A phenylalanine sits on a loop of our target, offering its aromatic ring to a small helical binder. The target is MutT from Actinomycetes, annotated as a DNA mismatch repair protein, and we may be looking at just one domain of it. Every structure and effect we discuss is a model's prediction, plausible but never checked by measurement.

The target sequence: MDIRVAAYGVIVDNDRILLAHWNEGGRSGWTLPGGGIDPGEDPVDAVVREIAEETGYEAVAGDLLGIDSHIVPAEARFVEDAGPLHALRIVYRASVVGGTLTNELDGTTDEARWFPLHSIPSRRVELVNVALGMAGLA

The starting design, a 77-residue minibinder: QETARERRLNRDGRAIQESEDHEFAQFAFEQLVKEDLGLESLSRSQLMDQYSEFARFIREGRGTPAEFFRELAERYR

Predicted structure:
């Protein structure tokens, strides 16, 4: 069984949440800043790195909000004999301490934006809802 | 000859197949089915089943993504 571990940040300031816009092959949606943890990388370092890459901000990770765990069954995998995938998503509260909002170049996200908590885009992946729940914001 | 619609469905389907993020791949699949095929009434359970069938279709080499989506649209019309 393959295991994938990723780290994400819930960044809220002045009743706004920072989201990143995923765009692959003409399909798009809003998600949390974050991504896969590199081998040997601590989760807190991964989330800080991904926030910088995707938003341009320097951030610090605060409280661990939760860990989301689920299995992608083998029948939903696109490669013969891949087996199931165990996805672990570590969610931190994070805060901006520097930098300037800048969109990622040549990555899987193409925009970062602040949204009012009462007006979060409906075109978003479920991770956003999960993390809002962990943070007591939904 | 491959139509413009078929080219888009094949491009989008390959992007779903190749995505490194399973949740985004599923999200993109759902968007395509609801928005491009107009199948807005499928339940979450039905969409997840069809995502697995899409993966199987591709794994088994049964055809192109556009062919899968055409068959799907016909099934739920």
């Amino acid at each position: 069984m393959d295991i994938r571990v990723a780290a994400y940040g819930v960044i809220v300031d002045n009743d706004r949440i920072l989201l990143a816009h995923w765009n692959e092959g003409g399909r798009s949606g809003w998600t949390l800043p974050g991504g896969g943890i590199d081998p040997g990388e601590d989760p807190v370092d991964a989330v800080v790195r991904e926030i910088a890459e995707e938003t341009g901000y320097e951030a610090v990770a605060g409280d661990l909000l939760g860990i989301d765990s689920h299995i992608v069954p083998a029948e939903a995998r696109f490669v013969e004999d891949a087996g199931p995938l165990h996805a672990l998503r570590i969610v931190y509260r994070a805060s901006v301490v520097g930098g300037t909002l800048t969109n990622e170049l040549d990555g899987t996200t193409d925009e970062a934006r602040w949204f009012p908590l009462h007006s979060i885009p409906s075109r978003r992946v479920e991770l956003v809802n999960v993390a809002l729940g962990m943070a007591g914001l939904a | 000859q491959e139509t413009a619609r078929e080219r888009r469905l094949n491009r989008d389907g390959r992007a779903i197949q190749e995505s490194e993020d399973h949740e985004f791949a599923q999200f993109a699949f759902e968007q395509l089915v609801k928005e491009d095929l107009g199948l807005e009434s499928l339940s979450r359970s039905q969409l997840m089943d069809q995502y697995s069938e899409f993966a199987r279709f591709i794994r088994e080499g049964r055809g192109t993504p556009a062919e899968f989506f055409r068959e799907l649209a016909e099934r739920y019309r």

That ring is the target's Phe78, and it meets the binder's first and third helices. The second helix lies against the target's Trp22, Arg27 and the stretch from Arg123 to Leu127. All mutations are in the binder, and each variant is compared with the parent sequence, the best design up to that point.

We begin with D12S/S52I. The binder's Asp12, in helix 1, forms a salt bridge with the target's Arg27, while Ser52, in helix 3, rests on Glu75. Predicted affinity is higher, and this becomes the parent sequence. Ser12 hydrogen-bonds to the backbone of the target's Gly25, and Ile52 extends its reach to Ala76. Either could repay the lost salt bridge, but we cannot divide the credit.

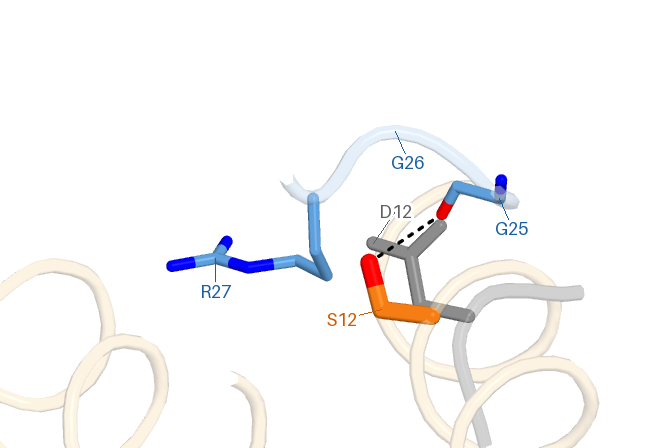
D12S beside the target's Gly25, Gly26 and Arg27, with the old side chain gray, the new one orange and target residues blue. These views use one predicted model apiece and draw its polar contacts as dashes; only those that persist from model to model count as bonds in the text.

Now take Q17M/F27Y/I52T/I58V. The binder's Gln17 and Ile58 touch Phe78, Ile52 touches Glu75 and Ala76, and Phe27, in helix 2, lies against Gly29 and Arg123 through Val125. The set is predicted to be neutral, so the parent stays. Met17 and Val58 still reach Phe78, while Tyr27 gives up Arg123 and Thr52 gives up Ala76. These replacements may be tolerated, or their effects may cancel.

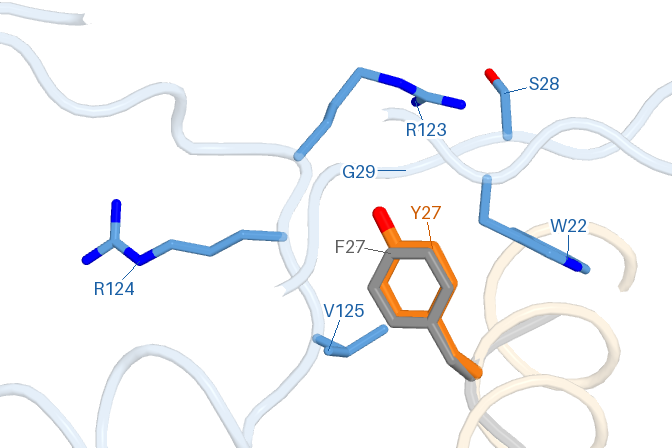
F27Y among the target's Trp22, Gly29, Arg123, Arg124 and Val125.

In D21E/A28L/I52Y/A55R, we change a loop aspartate that grazes the target's Arg4, an alanine against Arg27, and two helix 3 residues, Ile52 on Glu75 and Ala76, and Ala55 on Ala76 and Phe78. Computed binding goes down sharply, and the model cannot place the binder reliably. Crowding by the larger side chains is possible, but there are no trustworthy contacts to check.

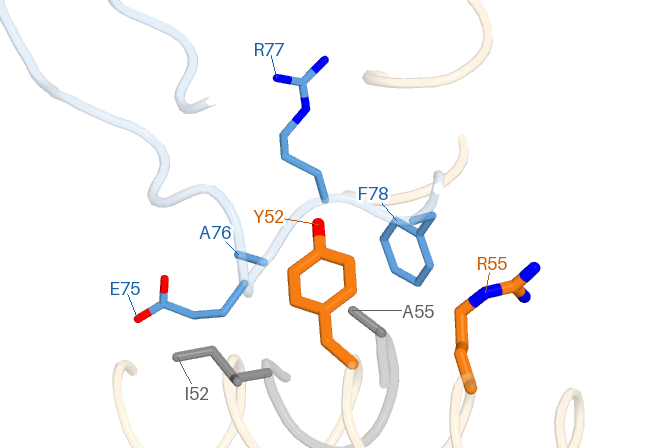
I52Y/A55R laid onto the earlier design's pose, near the target's Glu75, Ala76, Arg77 and Phe78.

What about F24K? The binder's Phe24, in helix 2, packs against the target's Trp22. This variant ranks better and is carried forward. Lysine keeps the contact, and the binder's Phe27 now touches Trp22 too, while its Gln31 regains Arg123. Perhaps a flexible chain covers the tryptophan while letting its neighbors settle closer.

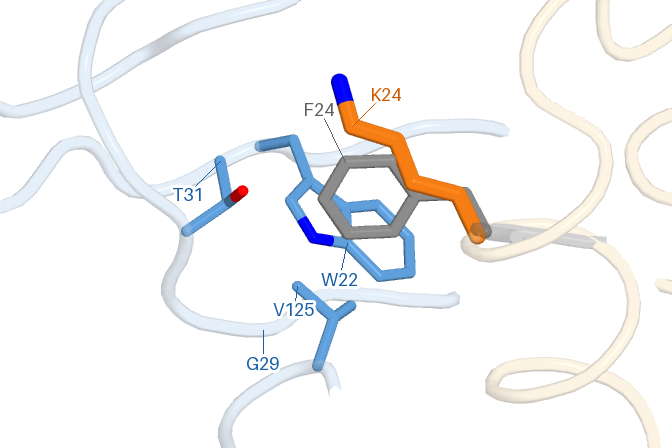
F24K with the target's Trp22, Gly29, Thr31 and Val125.

With R59N we turn to helix 3, where Arg59 hydrogen-bonds to the backbone of the target's Glu75 and Arg77 and leans on Phe78 and Val79. Predicted affinity is lower. Asparagine holds on to Arg77 and Phe78 but misses Glu75 and Val79, so it is probably too short to span this loop.

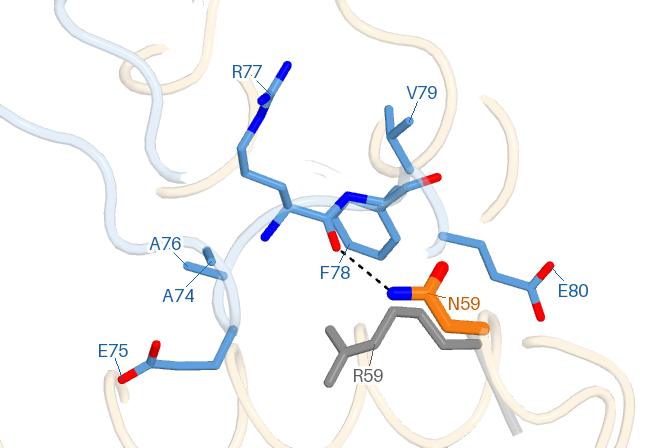
R59N along the target's residues Ala74 to Glu80.

A28P/L32A alters two helix 2 residues facing the target's Arg27, with Ala28 in contact and Leu32 only brushing it. The pair is predicted to be strongly deleterious, and no dependable binding pose emerges. Proline lacks the backbone NH that a helix uses for hydrogen bonding, which makes it the natural suspect, though it is not tested alone.

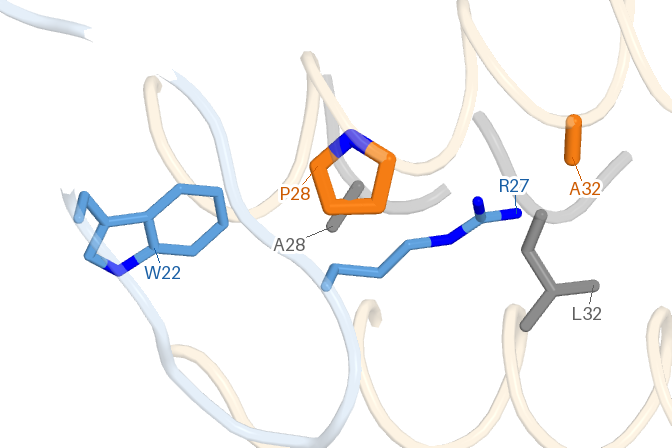
A28P/L32A near the target's Trp22 and Arg27.

Consider F27A. In the current parent sequence, this ring touches the target's Trp22, Arg123, Arg124 and Val125. Computed binding goes down. Alanine makes only faint contact with Trp22 and loses the others, suggesting that it takes a substantial side chain to bridge these two stretches of the target.

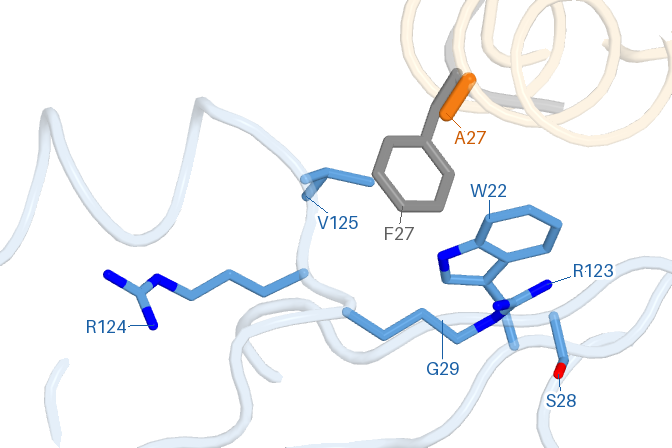
F27A among the target's Trp22, Gly29, Arg123, Arg124 and Val125.

Q17A/A28M changes the binder's Gln17, on Phe78, and Ala28, on Arg27. The variant ranks about level with the parent, which we keep. Ala17 still touches Phe78, Met28 adds Trp22, and the binder's Lys24 forms a salt bridge with the target's Glu24. Meanwhile, the binder's Gln31 trades its hydrogen bond to Arg123 for a backbone one with Arg27. Extra contacts need not add up to a predicted gain.

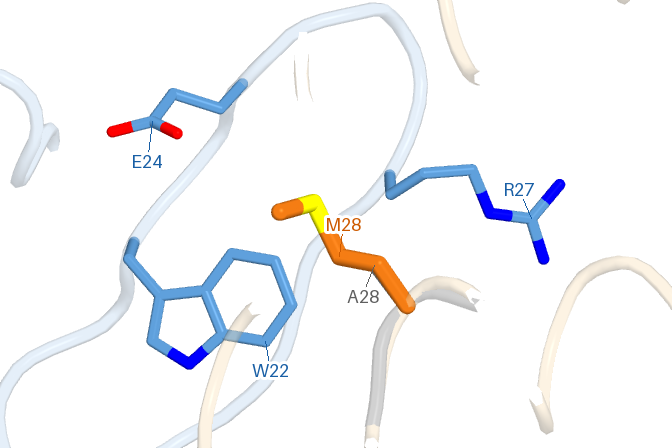
A28M with the target's Trp22, Glu24 and Arg27.

Q17R revisits that helix 1 glutamine beside the target's Phe78. Predicted affinity is essentially unchanged, and the mutation is not kept. Arginine touches the ring too, as methionine and alanine do, so this position seems to ask little of its side chain.

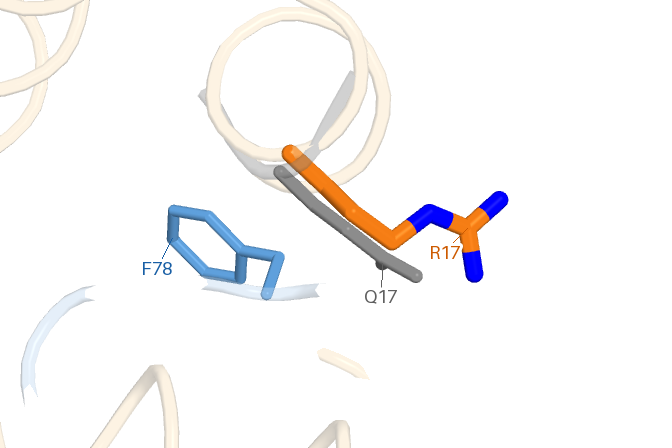
Q17R next to the target's Phe78.

Then comes A28M/F29M/Y51F/I58M. The binder's Ala28 touches Arg27, Phe29 has no lasting target contact, Tyr51 meets Ala76 and Phe78, and Ile58 meets Phe78. The combination is predicted to be beneficial, and we have a new parent sequence. Met28 again reaches Trp22, and the salt bridge from the binder's Lys24 to the target's Glu24 reappears. Met29 stays off the interface, while Phe51 and Met58 keep the old partners. Since A28M also appears in a neutral variant, a better fit around Phe78 or within the binder may contribute, but no mutation is isolated.

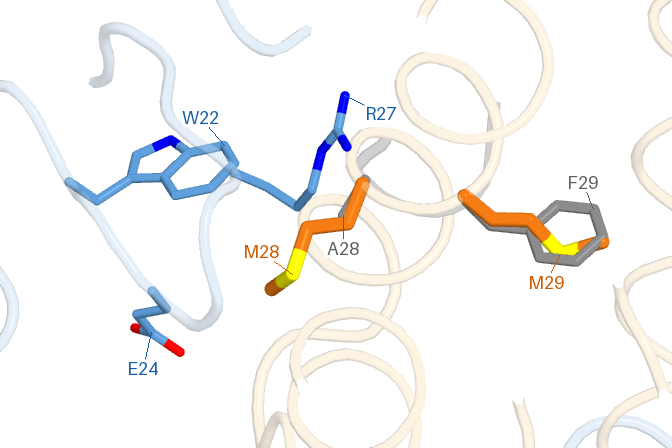
A28M/F29M, shown with the target's Trp22, Glu24 and Arg27.

Here is A55R on its own, replacing the small helix 3 residue against the target's Ala76 and Phe78. It ranks far worse. Arginine does add a hydrogen bond to the Ala76 backbone and contact with Arg77. But the binder's Phe51 leaves Phe78, and its Glu23 loses Val125 and the hydrogen bond to Glu126. The bulk probably displaces the binder, and may also have troubled the earlier variant containing A55R.

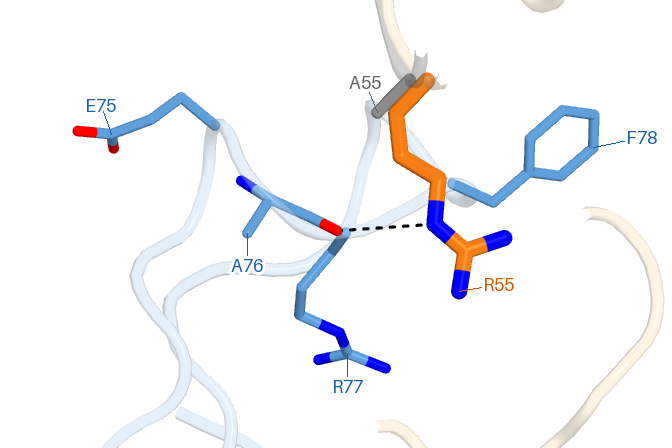
A55R against the target's Glu75, Ala76, Arg77 and Phe78.

E23V/F27H/D36I/R59K spans the site. The binder's Glu23 pairs with Arg89 and hydrogen-bonds to the backbone of Glu126 and Leu127. Phe27 touches Trp22 and Arg123 through Val125, Asp36 pairs with Arg27, and Arg59 holds the Phe78 loop. Predicted affinity is much lower, and the pose becomes uncertain. Neither valine nor isoleucine can form a salt bridge, a plausible cost, although any of the mutations could contribute.

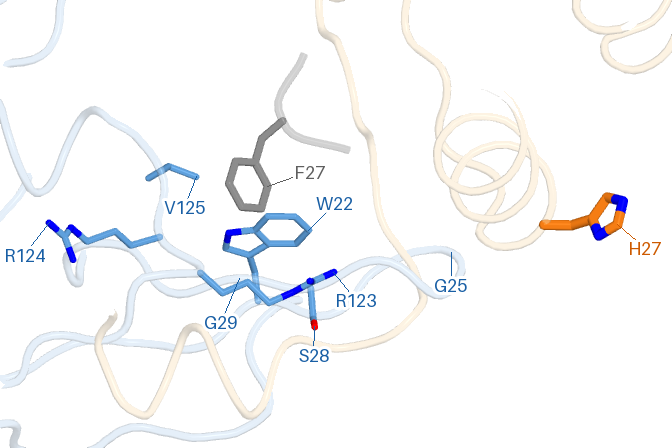
F27H laid onto the earlier design's pose, near the target's Trp22, Gly29 and Arg123 to Val125.

I52K puts a charge where the binder's isoleucine rests on Glu75 and Ala76. Computed binding holds steady, and Ile52 stays. Lysine touches the same residues without forming a salt bridge, so its carbon chain probably stands in for isoleucine. Elsewhere, the binder's Arg59 pairs with Glu80, and its Met48 leaves Pro73.

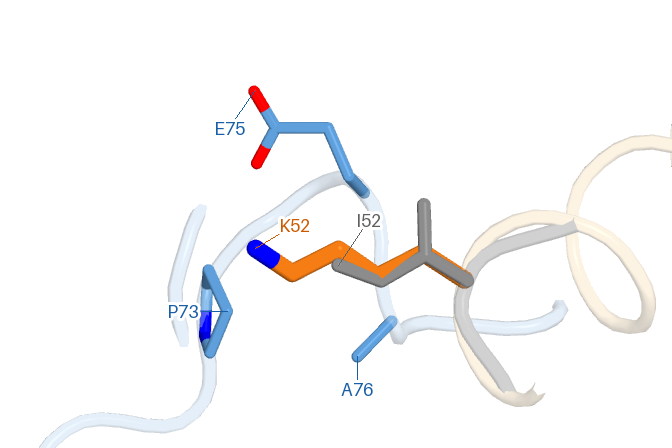
I52K beside the target's Pro73, Glu75 and Ala76.

S12K also introduces lysine, where the binder's Ser12 hydrogen-bonds to the Gly25 backbone and touches Arg27. This mutation is predicted to be highly deleterious. The hydrogen bond disappears, and the new positive charge sits close to the target's Arg27. Repulsion likely compounds the loss, a problem neither serine nor the original aspartate has.

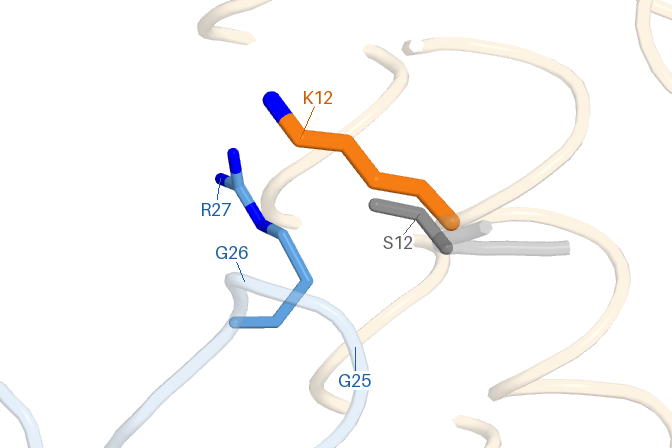
S12K with the target's Gly25, Gly26 and Arg27.

In F54V, we replace a helix 3 ring that packs against the target's Phe78. Computed binding goes down a long way. Valine makes no sustained target contact, and the binder's Met48 loses Pro73 while its Phe51 and Ile52 lose Ala76. The large side chain appears to help seat the whole helix against this part of the target.

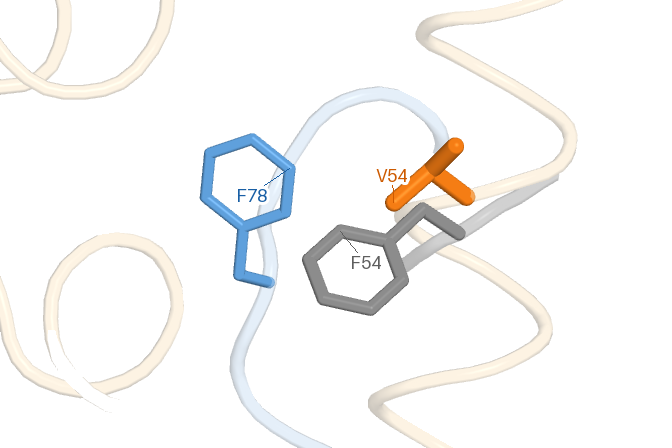
F54V and the target's Phe78.

D36E/I52V lengthens the acid paired with the target's Arg27 and shortens the residue on Glu75 and Ala76. The predicted effect is neutral, leaving the parent in place. Both replacements keep their partners, though the binder's Met48 slips off Pro73. Preserving charge and nonpolar character seems to be enough here.

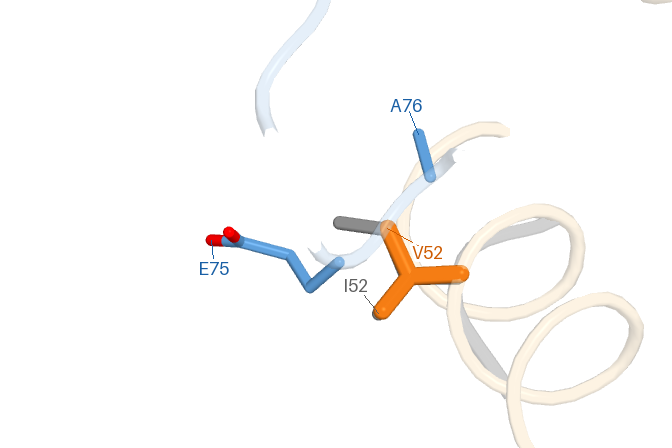
I52V beside the target's Glu75 and Ala76.

Now look at A15S/F27I/E35S/R59T. The binder's Ala15 skims the target's Glu24 and Gly25, and Glu35 forms salt bridges with Arg27 and Arg123. Phe27 bridges Trp22 and Arg123 through Val125, while Arg59 runs along the Phe78 loop. The variant ranks much worse, with no credible pose. Losing an acid, a ring and a long hydrogen-bond donor together may be too much, but their shares are unknown.

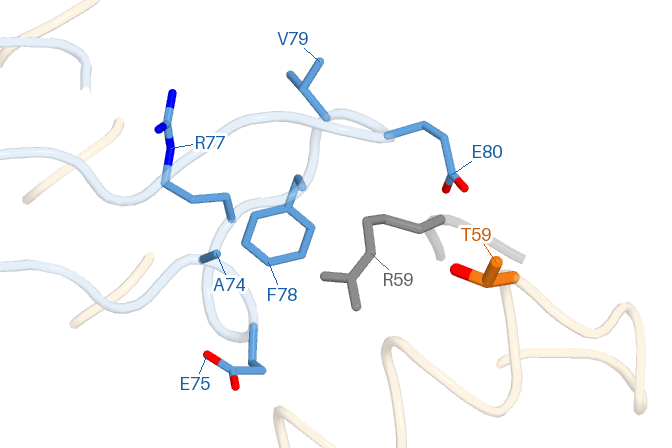
R59T laid onto the earlier design's pose, near the target's Glu75 and Arg77 to Glu80.

R11E/M28L/M48E/F54Y involves all three helices. The binder's Arg11 touches Gly25, Met28 touches Trp22 and Arg27, Met48 touches Pro73, and Phe54 touches Phe78. Predicted affinity is lower. Leu28 and Tyr54 retain their partners, but Glu11 hardly reaches Gly25 and Glu48 lets go of the target. The binder's Glu23 also shifts toward Leu127, losing Val125 and its hydrogen bond to Glu126. The new acids may suit these uncharged spots poorly, though neither is isolated.

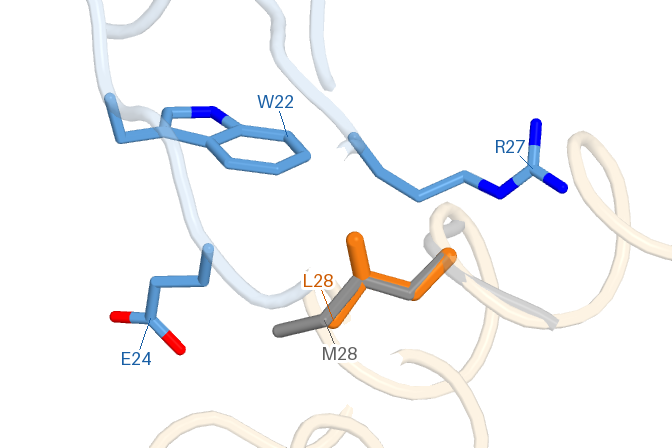
M28L with the target's Trp22, Glu24 and Arg27.

D36W/R59W puts tryptophan in place of both the acid paired with the target's Arg27 and the arginine bonded to the backbone of Glu75 and Arg77. Computed binding goes down steeply, and the model settles on no convincing arrangement. These bulky, uncharged rings probably cannot reproduce the polar interactions they replace.

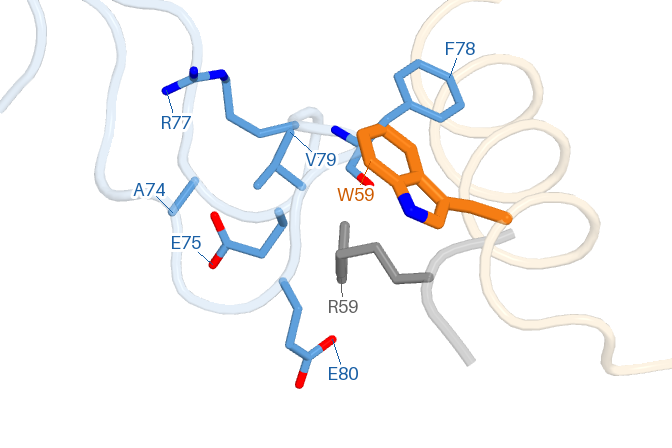
R59W laid onto the earlier design's pose, near the target's Glu75 and Arg77 to Glu80.

The best design overall therefore carries D12S/F24K/A28M/F29M/Y51F/S52I/I58M. It ranks far better than the starting design, and its interface is predicted with confidence.

Its sequence: QETARERRLNRSGRAIQESEDHEKAQFMMEQLVKEDLGLESLSRSQLMDQFIEFARFMREGRGTPAEFFRELAERYR

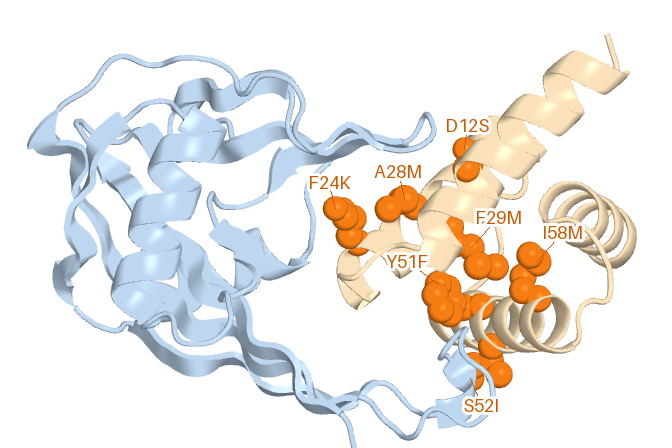
The final complex, with the target pale blue, the binder pale orange and side chains that differ from the start as orange spheres.

So what does this target want? Around its Phe78, the predictions favor a nonpolar cradle, with a large ring at binder position 54, a small residue at 55, and a long arginine at 59 to reach the loop's backbone. Phe51 and Met58 complete that cradle, though their benefit is seen only in combination. Binder positions 17 and 52 accept several kinds of side chain.

Around the target's Trp22, they favor an aromatic residue at binder position 27 and lysine at 24, with methionine fitting at 28. The target's Arg89, Arg123 and Arg27 are met by acids at binder positions 23, 35 and 36, which look worth keeping, although they are only ever replaced alongside other residues. A small polar residue suits position 12.

The predictions argue against positive charge at binder position 12, arginine's bulk at 55, small side chains at 27 or 54, a shorter reach at 59 and, less certainly, proline within helix 2.